An arginine at one end of a largely hydrophobic helix face was the most distinctive residue of this site, which belongs to an SMI1 / KNR4 family protein from an unclassified Neisseria.

Target sequence: MSSYKFISTLQKLVDNNPYVIGYSIHELKKIESLYNINIQGQFREFMLLAGRCSGGVVGDDPIILYRPAWDVRTQILFQIKLLDFLLNARAYKYVGKSAKTFCFSWENESRYYYLITEHNDNLVYCYDENEESVECTCLTLFEYLDHMYEEESKKEHVICRGELLEIFV

Starting minibinder, 65 residues: MKKKKKELKKAYKEVKKAYDDVVDADDDDDDDDDEIYEALTKYNKAWNKLIKLLIEIEEEEEKKQ

The predicted pose of the binder on its target:
């Protein structure tokens, strides 16, 4: 059982809530190829547990993984749009050596929280569209998710299921 | 310096062109997944080339200090 509140809540639900839905190991390999990313560390744990659907523990805002209205093409275009913003901001120190970034959260339609997935440190970075700048949040993925969950747990959520692989849509 | 600046401009344009090609592949009425996948592969290669060049330029500047 994780010491992180969000992950622990999902782990307690997964055996009895059919709407806590992750990706299989095989599906993660396909996602890595399609999005040019490495799914490792906390990101891997999260994706296996609840990458498609949180069972209503949170909604589809800010966690864009859960957006039912976003098909795979929309998600792909969103990810490369972030890379274009990072290029224009000259933030090449924040994309890694192979540009294997993945944005998992989009706050207020202006702050893009993402991972440099080729790194094994689980650190979350934030691109702010209004300031056109990047910073390291100094939070790991699970720490970010706990901060997000602290606010989102105060709200009621409907079941929101996303999909990163086109063959399942 | 002049050669590196020209190479950087070319690599940047290639990334932007490849970005436009991914967008164009998505805008087609054709549901051919191979077209968008091929465009994404070229996009990723262009980005990796640009990043490698940027790293090389930064390393050369650090050695001059």
């Amino acid at each position: 059982m994780s010491s992180y509140k969000f992950i622990s809540t999902l782990q307690k639900l997964v055996d009895n809530n059919p709407y806590v839905i992750g990706y299989s190991i095989h599906e993660l390999k396909k996602i890595e190829s399609l999005y040019n990313i490495n799914i490792q560390g906390q990101f891997r744990e999260f994706m296996l547990l609840a990458g498609r659907c949180s069972g209503g523990v949170v909604g589809d805002d800010p966690i864009i993984l859960y957006r039912p209205a976003w098909d795979v093409r929309t998600q792909i275009l969103f990810q490369i749009k972030l890379l274009d913003f990072l290029l224009n901001a000259r933030a090449y120190k924040y994309v890694g050596k192979s540009a294997k970034t993945f944005c998992f959260s989009w706050e207020n339609e202006s702050r893009y929280y993402y991972l440099i997935t080729e790194h094994n440190d689980n650190l979350v970075y934030c691109y702010d569209e209004n300031e056109e700048s990047v910073e390291c949040t100094c939070l790991t993925l699970f720490e970010y998710l706990d901060h997000m969950y602290e606010e989102e747990s105060k709200k009621e959520h409907v079941i929101c299921r996303g999909e990163l692989l086109e063959i399942f849509v | 310096m002049k050669k590196k600046k020209k190479e950087l401009k070319k690599a940047y344009k290639e990334v932007k062109k490849a970005y436009d090609d991914v967008v164009d592949a998505d805008d087609d009425d054709d549901d051919d997944d191979d077209e968008i996948y091929e465009a994404l592969t070229k996009y990723n290669k262009a980005w990796n080339k640009l990043i490698k060049l940027l790293i090389e330029i930064e390393e050369e500047e650090e050695k001059k200090q």

The binder began with two helices laid against the site. Its Asp26 and Asp33 formed salt bridges with that arginine, target Arg73, while the middle of its helices covered target Ile76, Ile80, Leu83 and Leu87. Farther along, its second helix met the target loop running from Tyr92 to Ala99. All structures and outcomes here were computed, and nothing was measured in a lab. Each mutant was built on and compared with the parent, meaning the best design up to that point.

## Mutant 1: Y37T

As far as predicted binding went, Y37T was strongly detrimental. Tyr37, on the binder's second helix, had hydrogen-bonded to target Ser33. With threonine there, the binder could not be placed reliably. Threonine keeps a hydroxyl, but it probably lacked the reach and packing surface of the ring.

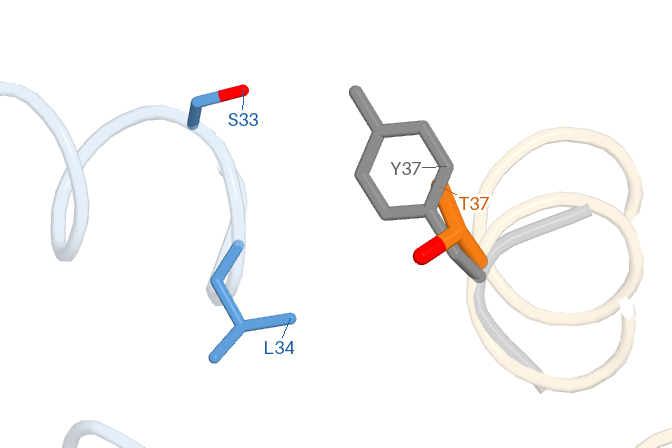
Y37T laid onto the parent's pose, with the old side chain in gray, the new one in orange, and target Ser33 and Leu34 in blue. Only one of the repeated predictions is pictured each time, with dashes for its possible hydrogen bonds; the discussion ignores those that don't recur across predictions.

## Mutant 2: I51Y

The I51Y mutant's predicted affinity was far lower than the parent's. Ile51, on the second helix, had rested against target Val95, Lys97 and Ala99, and the mutant gave no trustworthy binding pose. A long, rigid phenol may have been too bulky for this part of the loop.

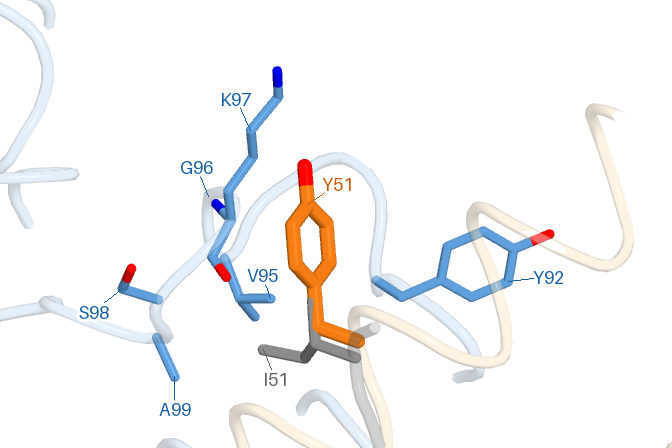
I51Y superimposed on the parent's pose, beside target Tyr92 and Val95 through Ala99.

## Mutant 3: I51L

Against the target, I51L was predicted to perform far better than the parent, and it was carried forward. Leucine kept target Val95 and Lys97 but gave up Ala99. Elsewhere, binder Trp47 reached target Val95, and the backbone of binder Val23 gained a hydrogen bond to target Arg73. Leucine matches isoleucine in size but branches farther from the backbone, which may have suited both the helix and its fit against the loop.

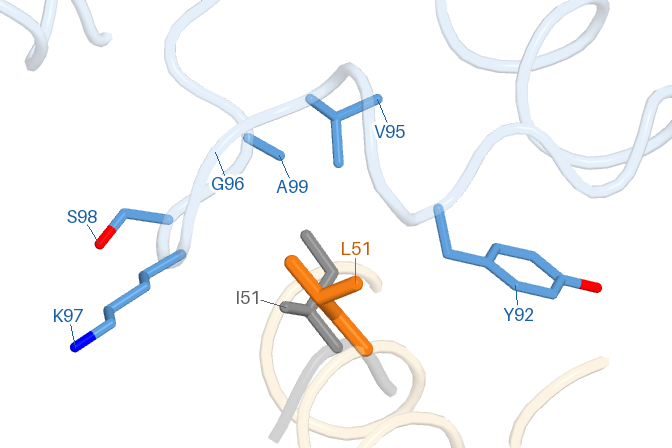
I51L beside the target loop, including Tyr92, Val95, Lys97 and Ala99.

## Mutant 4: Y12F

The expected effect of Y12F on affinity was a large loss. On the first helix, phenylalanine lay against target Leu87 just as tyrosine had, although the hydrogen bond from binder Val23 to target Arg73 disappeared. The edit removed only a hydroxyl, and the local contacts did not explain so large a drop.

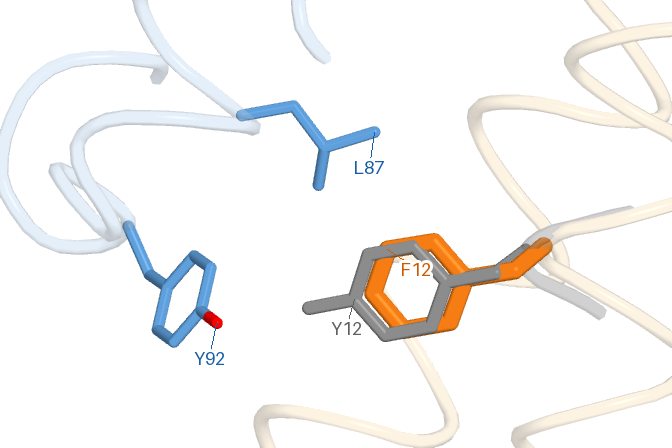
Y12F with target Leu87 and Tyr92.

## Mutant 5: L54H

Grafting L54H onto the parent improved its modelled grip, and the edit was kept alongside I51L. Both side chains at this second-helix position touched target Tyr92. On the first helix, binder Tyr12 gained contact with target Arg90, and binder Val15 and Lys16 with target Leu87. In exchange, binder Val23, Asn48 and Leu50 lost their links to target Arg73, Ser98 and Leu87, respectively. A compact, flat ring against the tyrosine may have let the helices settle more favorably.

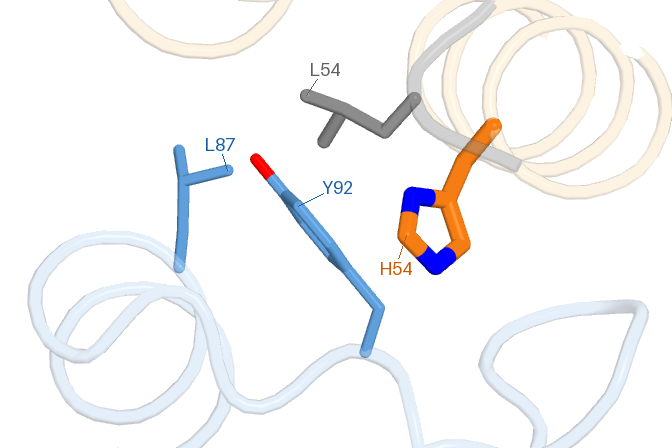
L54H with target Leu87 and Tyr92.

## Mutant 6: V22I

For binding the target, V22I was computed to be highly detrimental. Val22, on the first helix, had sat against target Ile80, and the mutant could not be positioned with confidence. Isoleucine adds just one carbon, which suggested that there was little spare room here.

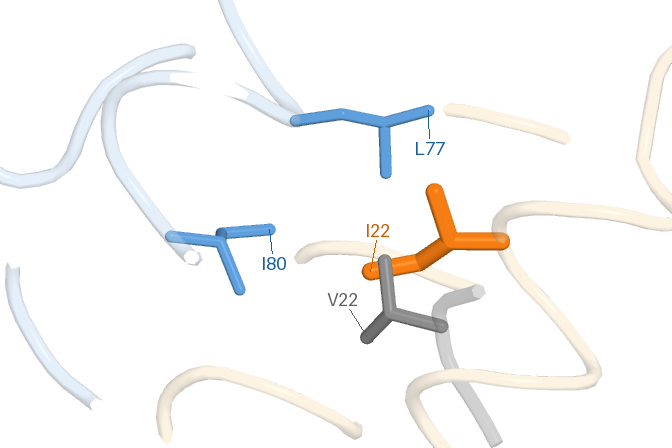
V22I near target Leu77 and Ile80.

## Mutant 7: L51Q

Compared with the parent, L51Q had much lower predicted affinity. Binder Leu51 had by now nestled among target Tyr92, Val95, Lys97, Ser98 and Ala99. Glutamine only grazed target Asn36, Ser98 and Lys100 in a shifted pose. Binder Trp47 and Leu50 also left target Tyr92, and binder Tyr37 left target Leu34. A polar amide was probably a poor substitute for a hydrophobic anchor.

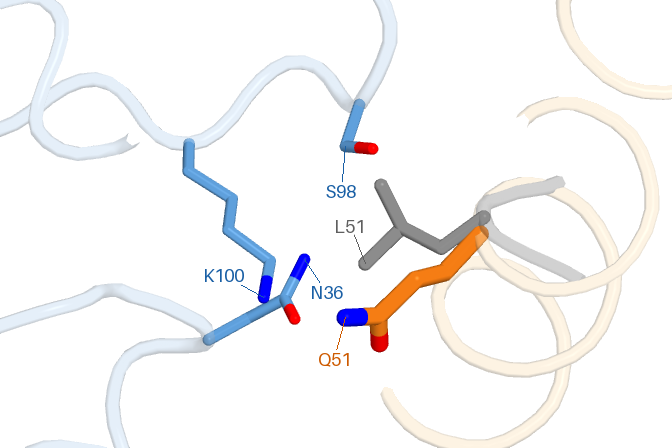
L51Q with the parent laid onto the new pose, near target Asn36, Ser98 and Lys100.

## Mutant 8: Y12A

In the prediction, Y12A performed far worse than the parent. Binder Tyr12 had leaned on target Leu87 and Arg90, whereas alanine made no lasting contact. The binder moved, its Val15 and Lys16 left target Leu87, and Lys16 lost its salt bridge to target Asp84. New contacts, including a hydrogen bond from binder His54 to target Tyr92, did not compensate. The tyrosine appeared to help hold the first helix in register.

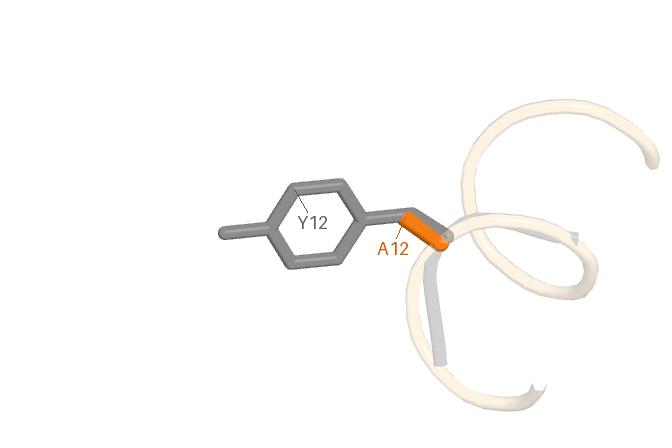
Y12A with the parent laid onto the new pose and no target residue close enough to draw.

## Mutant 9: I55L

The computed effect of I55L on affinity was severely detrimental. Ile55, on the second helix, had pressed against target Lys97, but leucine found no consistent partner. Binder Asn48 and Leu50 regained target Ser98 and Leu87, while binder Lys16 and Tyr19 lost target Leu87 and Lys81. The same swap had helped at position 51, so the preferred branching seemed to depend on the local surface.

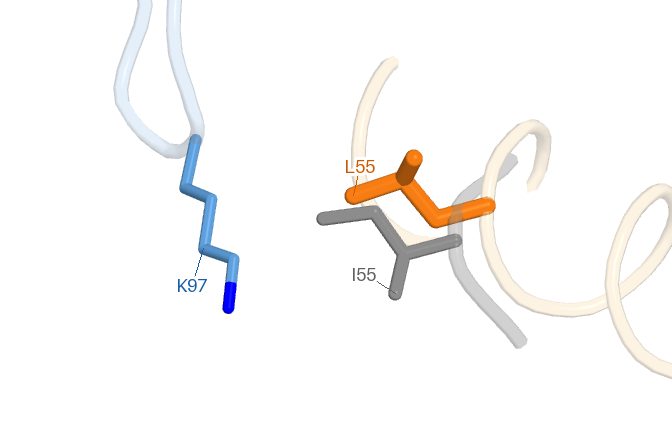
I55L beside target Lys97.

## Mutant 10: L51Y

Adding L51Y to the parent greatly loosened its predicted grip. Binder Leu51 had fitted into the target loop between Tyr92 and Ala99, and tyrosine again left no dependable pose. Its failure in two backgrounds strengthened the inference that the ring was too large for this position.

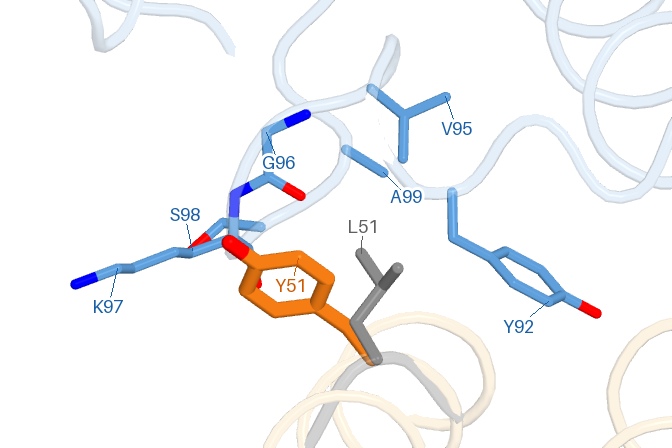
L51Y overlaid on the parent's pose, with target Tyr92 and Val95 through Ala99.

## Mutant 11: V22A

In terms of predicted binding, V22A was very detrimental. Where binder Val22 had fitted against target Ile80, alanine only brushed Ile80 and Leu77. Gains elsewhere, including a hydrogen bond from the backbone of binder Ala25 to target Arg73, did not offset this. With both a larger and a smaller side chain faring badly, valine looked closely matched to the space.

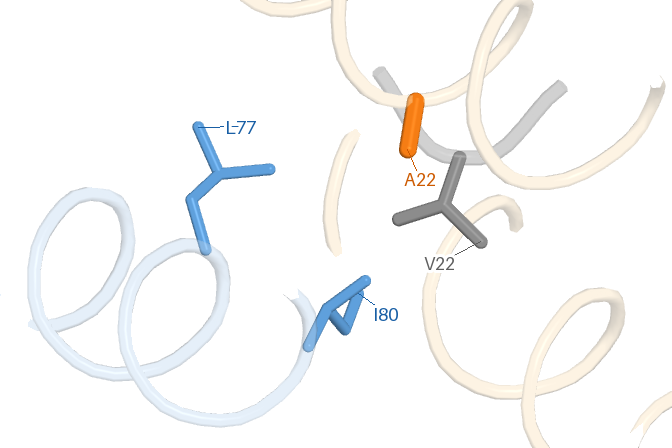
V22A near target Leu77 and Ile80.

## Mutant 12: L40K

The modelled affinity of L40K fell far below the parent's. Leu40, on the second helix, had covered target Ile76, and no credible pose emerged with lysine. Burying a charge on this hydrophobic patch was probably costly, and the positive charge of target Arg73 a helical turn away may have added to the penalty.

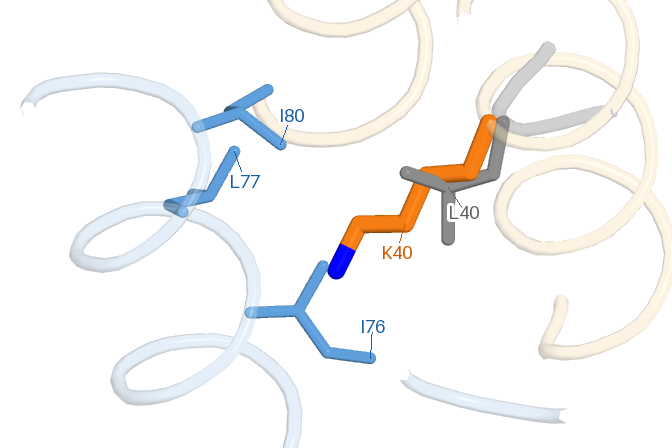
L40K placed on the parent's pose, facing target Ile76, Leu77 and Ile80.

## Mutant 13: N48F

Against the target, N48F was predicted to do much worse than the parent. Asn48, on the second helix, had only skimmed target Ser98, yet phenylalanine left the binder's placement uncertain. The ring may have crowded the loop, since a light contact need not mean there is room to fill.

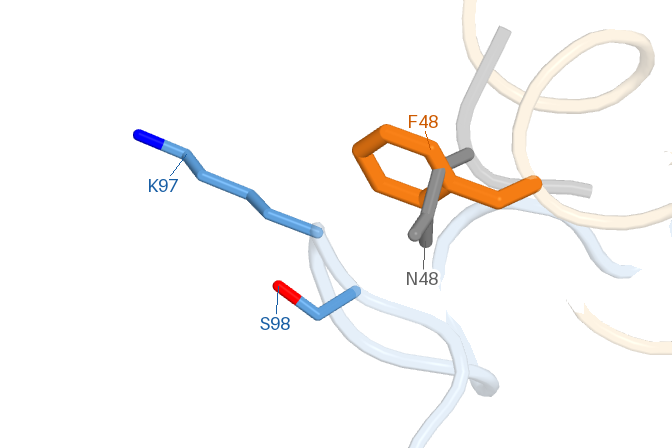
N48F beside target Lys97 and Ser98.

## Mutant 14: N44R

The expected effect of N44R on affinity was beneficial, and it joined I51L+L54H in the parent. Asn44, on the second helix, had touched target Asn36. Arginine kept that contact and added a hydrogen bond to the backbone of target Leu34. Its greater length plausibly brought a donor to a carbonyl beyond asparagine's reach.

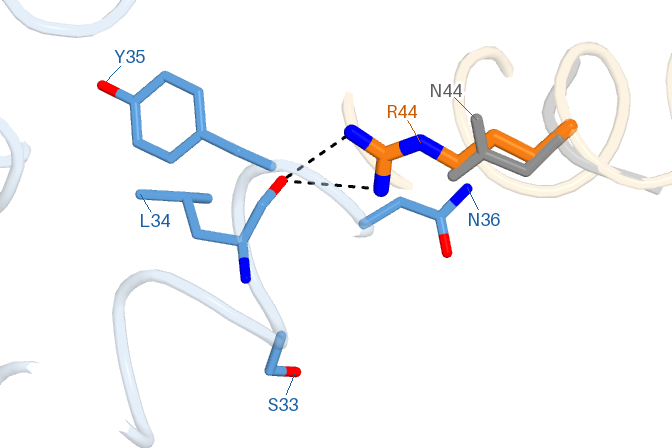
N44R with target Ser33, Leu34, Tyr35 and Asn36.

## Mutant 15: W47Y

Grafting W47Y onto the parent loosened its modelled grip. Trp47, on the second helix, had spanned target Leu83, Leu87, Tyr92 and Ala99. Tyrosine kept all but Tyr92 and hydrogen-bonded to the backbone of Leu83. Binder Tyr12 gained a hydrogen bond to target Asn88, while target Leu87 traded binder Lys16 for Leu50. The broad indole, bridging the target's helix and loop, seemed worth more than the added hydrogen bonds.

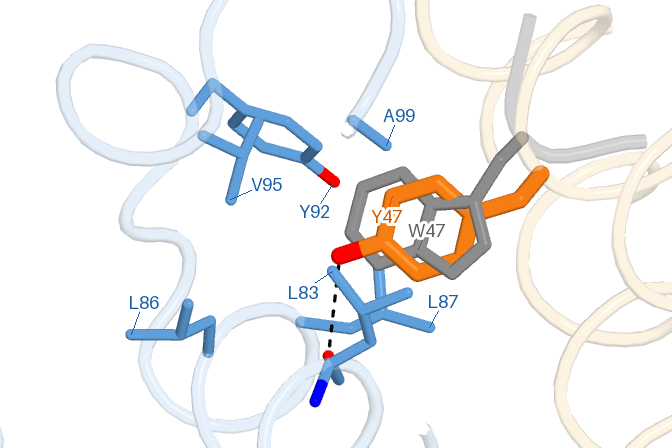
W47Y among target residues including Leu83, Leu87, Tyr92 and Ala99.

## Mutant 16: K64Q

As far as predicted binding went, K64Q was roughly neutral, and it was not kept. Neither lysine nor glutamine engaged the target consistently from the far end of the second helix, which probably explained why the charge mattered little.

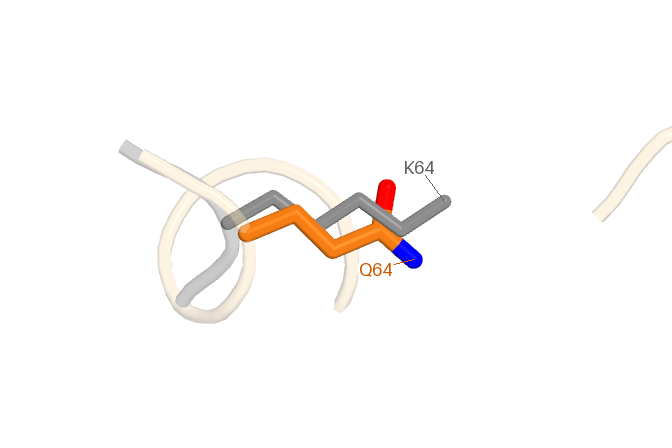
K64Q, with no target residue near enough to show.

## Mutant 17: V15I

The V15I mutant's computed affinity was lower than the parent's. Both side chains met target Leu87 from the first helix. Binder Tyr12 gained a hydrogen bond to target Asn88, but binder Trp47 lost target Tyr92. The extra carbon may have nudged the neighboring packing out of place.

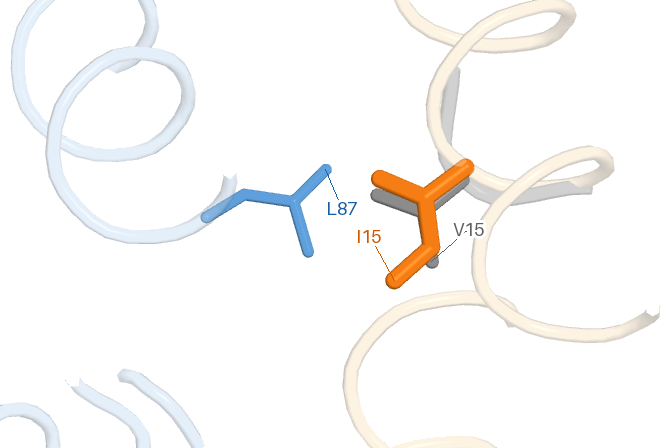
V15I beside target Leu87.

## Mutant 18: H54R

H54R was predicted to perform far worse against the target than the parent. Arginine still lay against target Tyr92, but binder Trp47 lost that residue, and binder Tyr12 lost its hydrogen bond to target Arg90. Longer than leucine or histidine and positively charged, arginine may have disturbed the cluster around this lysine-rich loop.

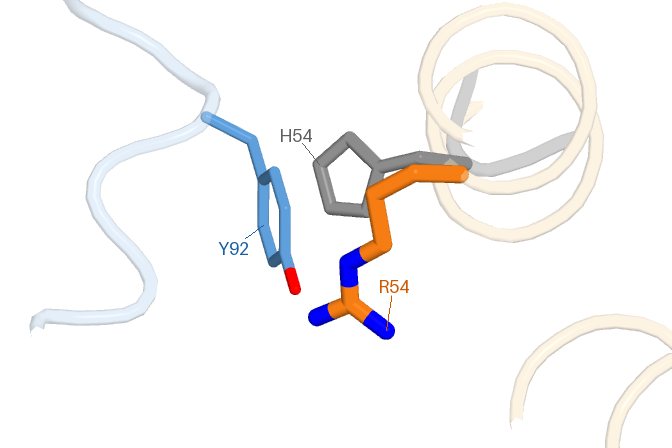
H54R beside target Tyr92.

## The resulting design

The best design overall was mutant 14, carrying N44R+I51L+L54H. It was predicted to bind far better than the starting design, and its interface was modelled with confidence.

Final sequence: MKKKKKELKKAYKEVKKAYDDVVDADDDDDDDDDEIYEALTKYRKAWNKLLKLHIEIEEEEEKKQ

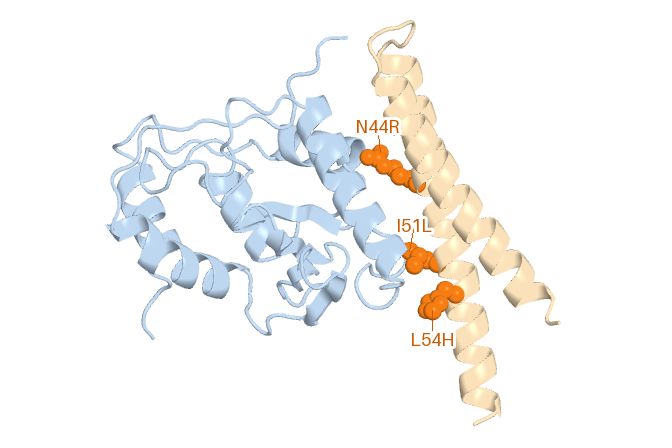
The final complex, with the target in pale blue, the binder in pale orange, and the side chains changed by N44R+I51L+L54H as orange spheres.

## What the predictions favored

Along the target helix, the predictions favored closely fitted hydrophobic side chains: binder Leu40 on target Ile76, binder Val22 on target Ile80, and binder Val15 on target Leu87. Binder position 12 did best as tyrosine, which ended up against target Leu87 and hydrogen-bonded to target Arg90. At the target loop, the preferred binder residues were a broad Trp47, an aliphatic Leu51, a compact aromatic His54 and a beta-branched Ile55. Near target Leu34, binder Tyr37 supplied ring packing and binder Arg44 a long hydrogen-bond donor.

Binder Tyr19 and Tyr43 also covered target Ile80, and salt bridges tied binder Asp26 and Asp33 to target Arg73 and binder Lys16 to target Asp84. These positions were never edited, so their importance remained untested.

The predictions argued against resizing binder Val22, enlarging Val15, trimming Tyr12, Tyr37 or Trp47, and moving the branch of Ile55. They also disfavored bulky rings at 48 or 51, a polar amide at 51, and long positive side chains at 40 or 54. Overall they favored a precise fit, for which extra hydrogen bonds were a poor substitute.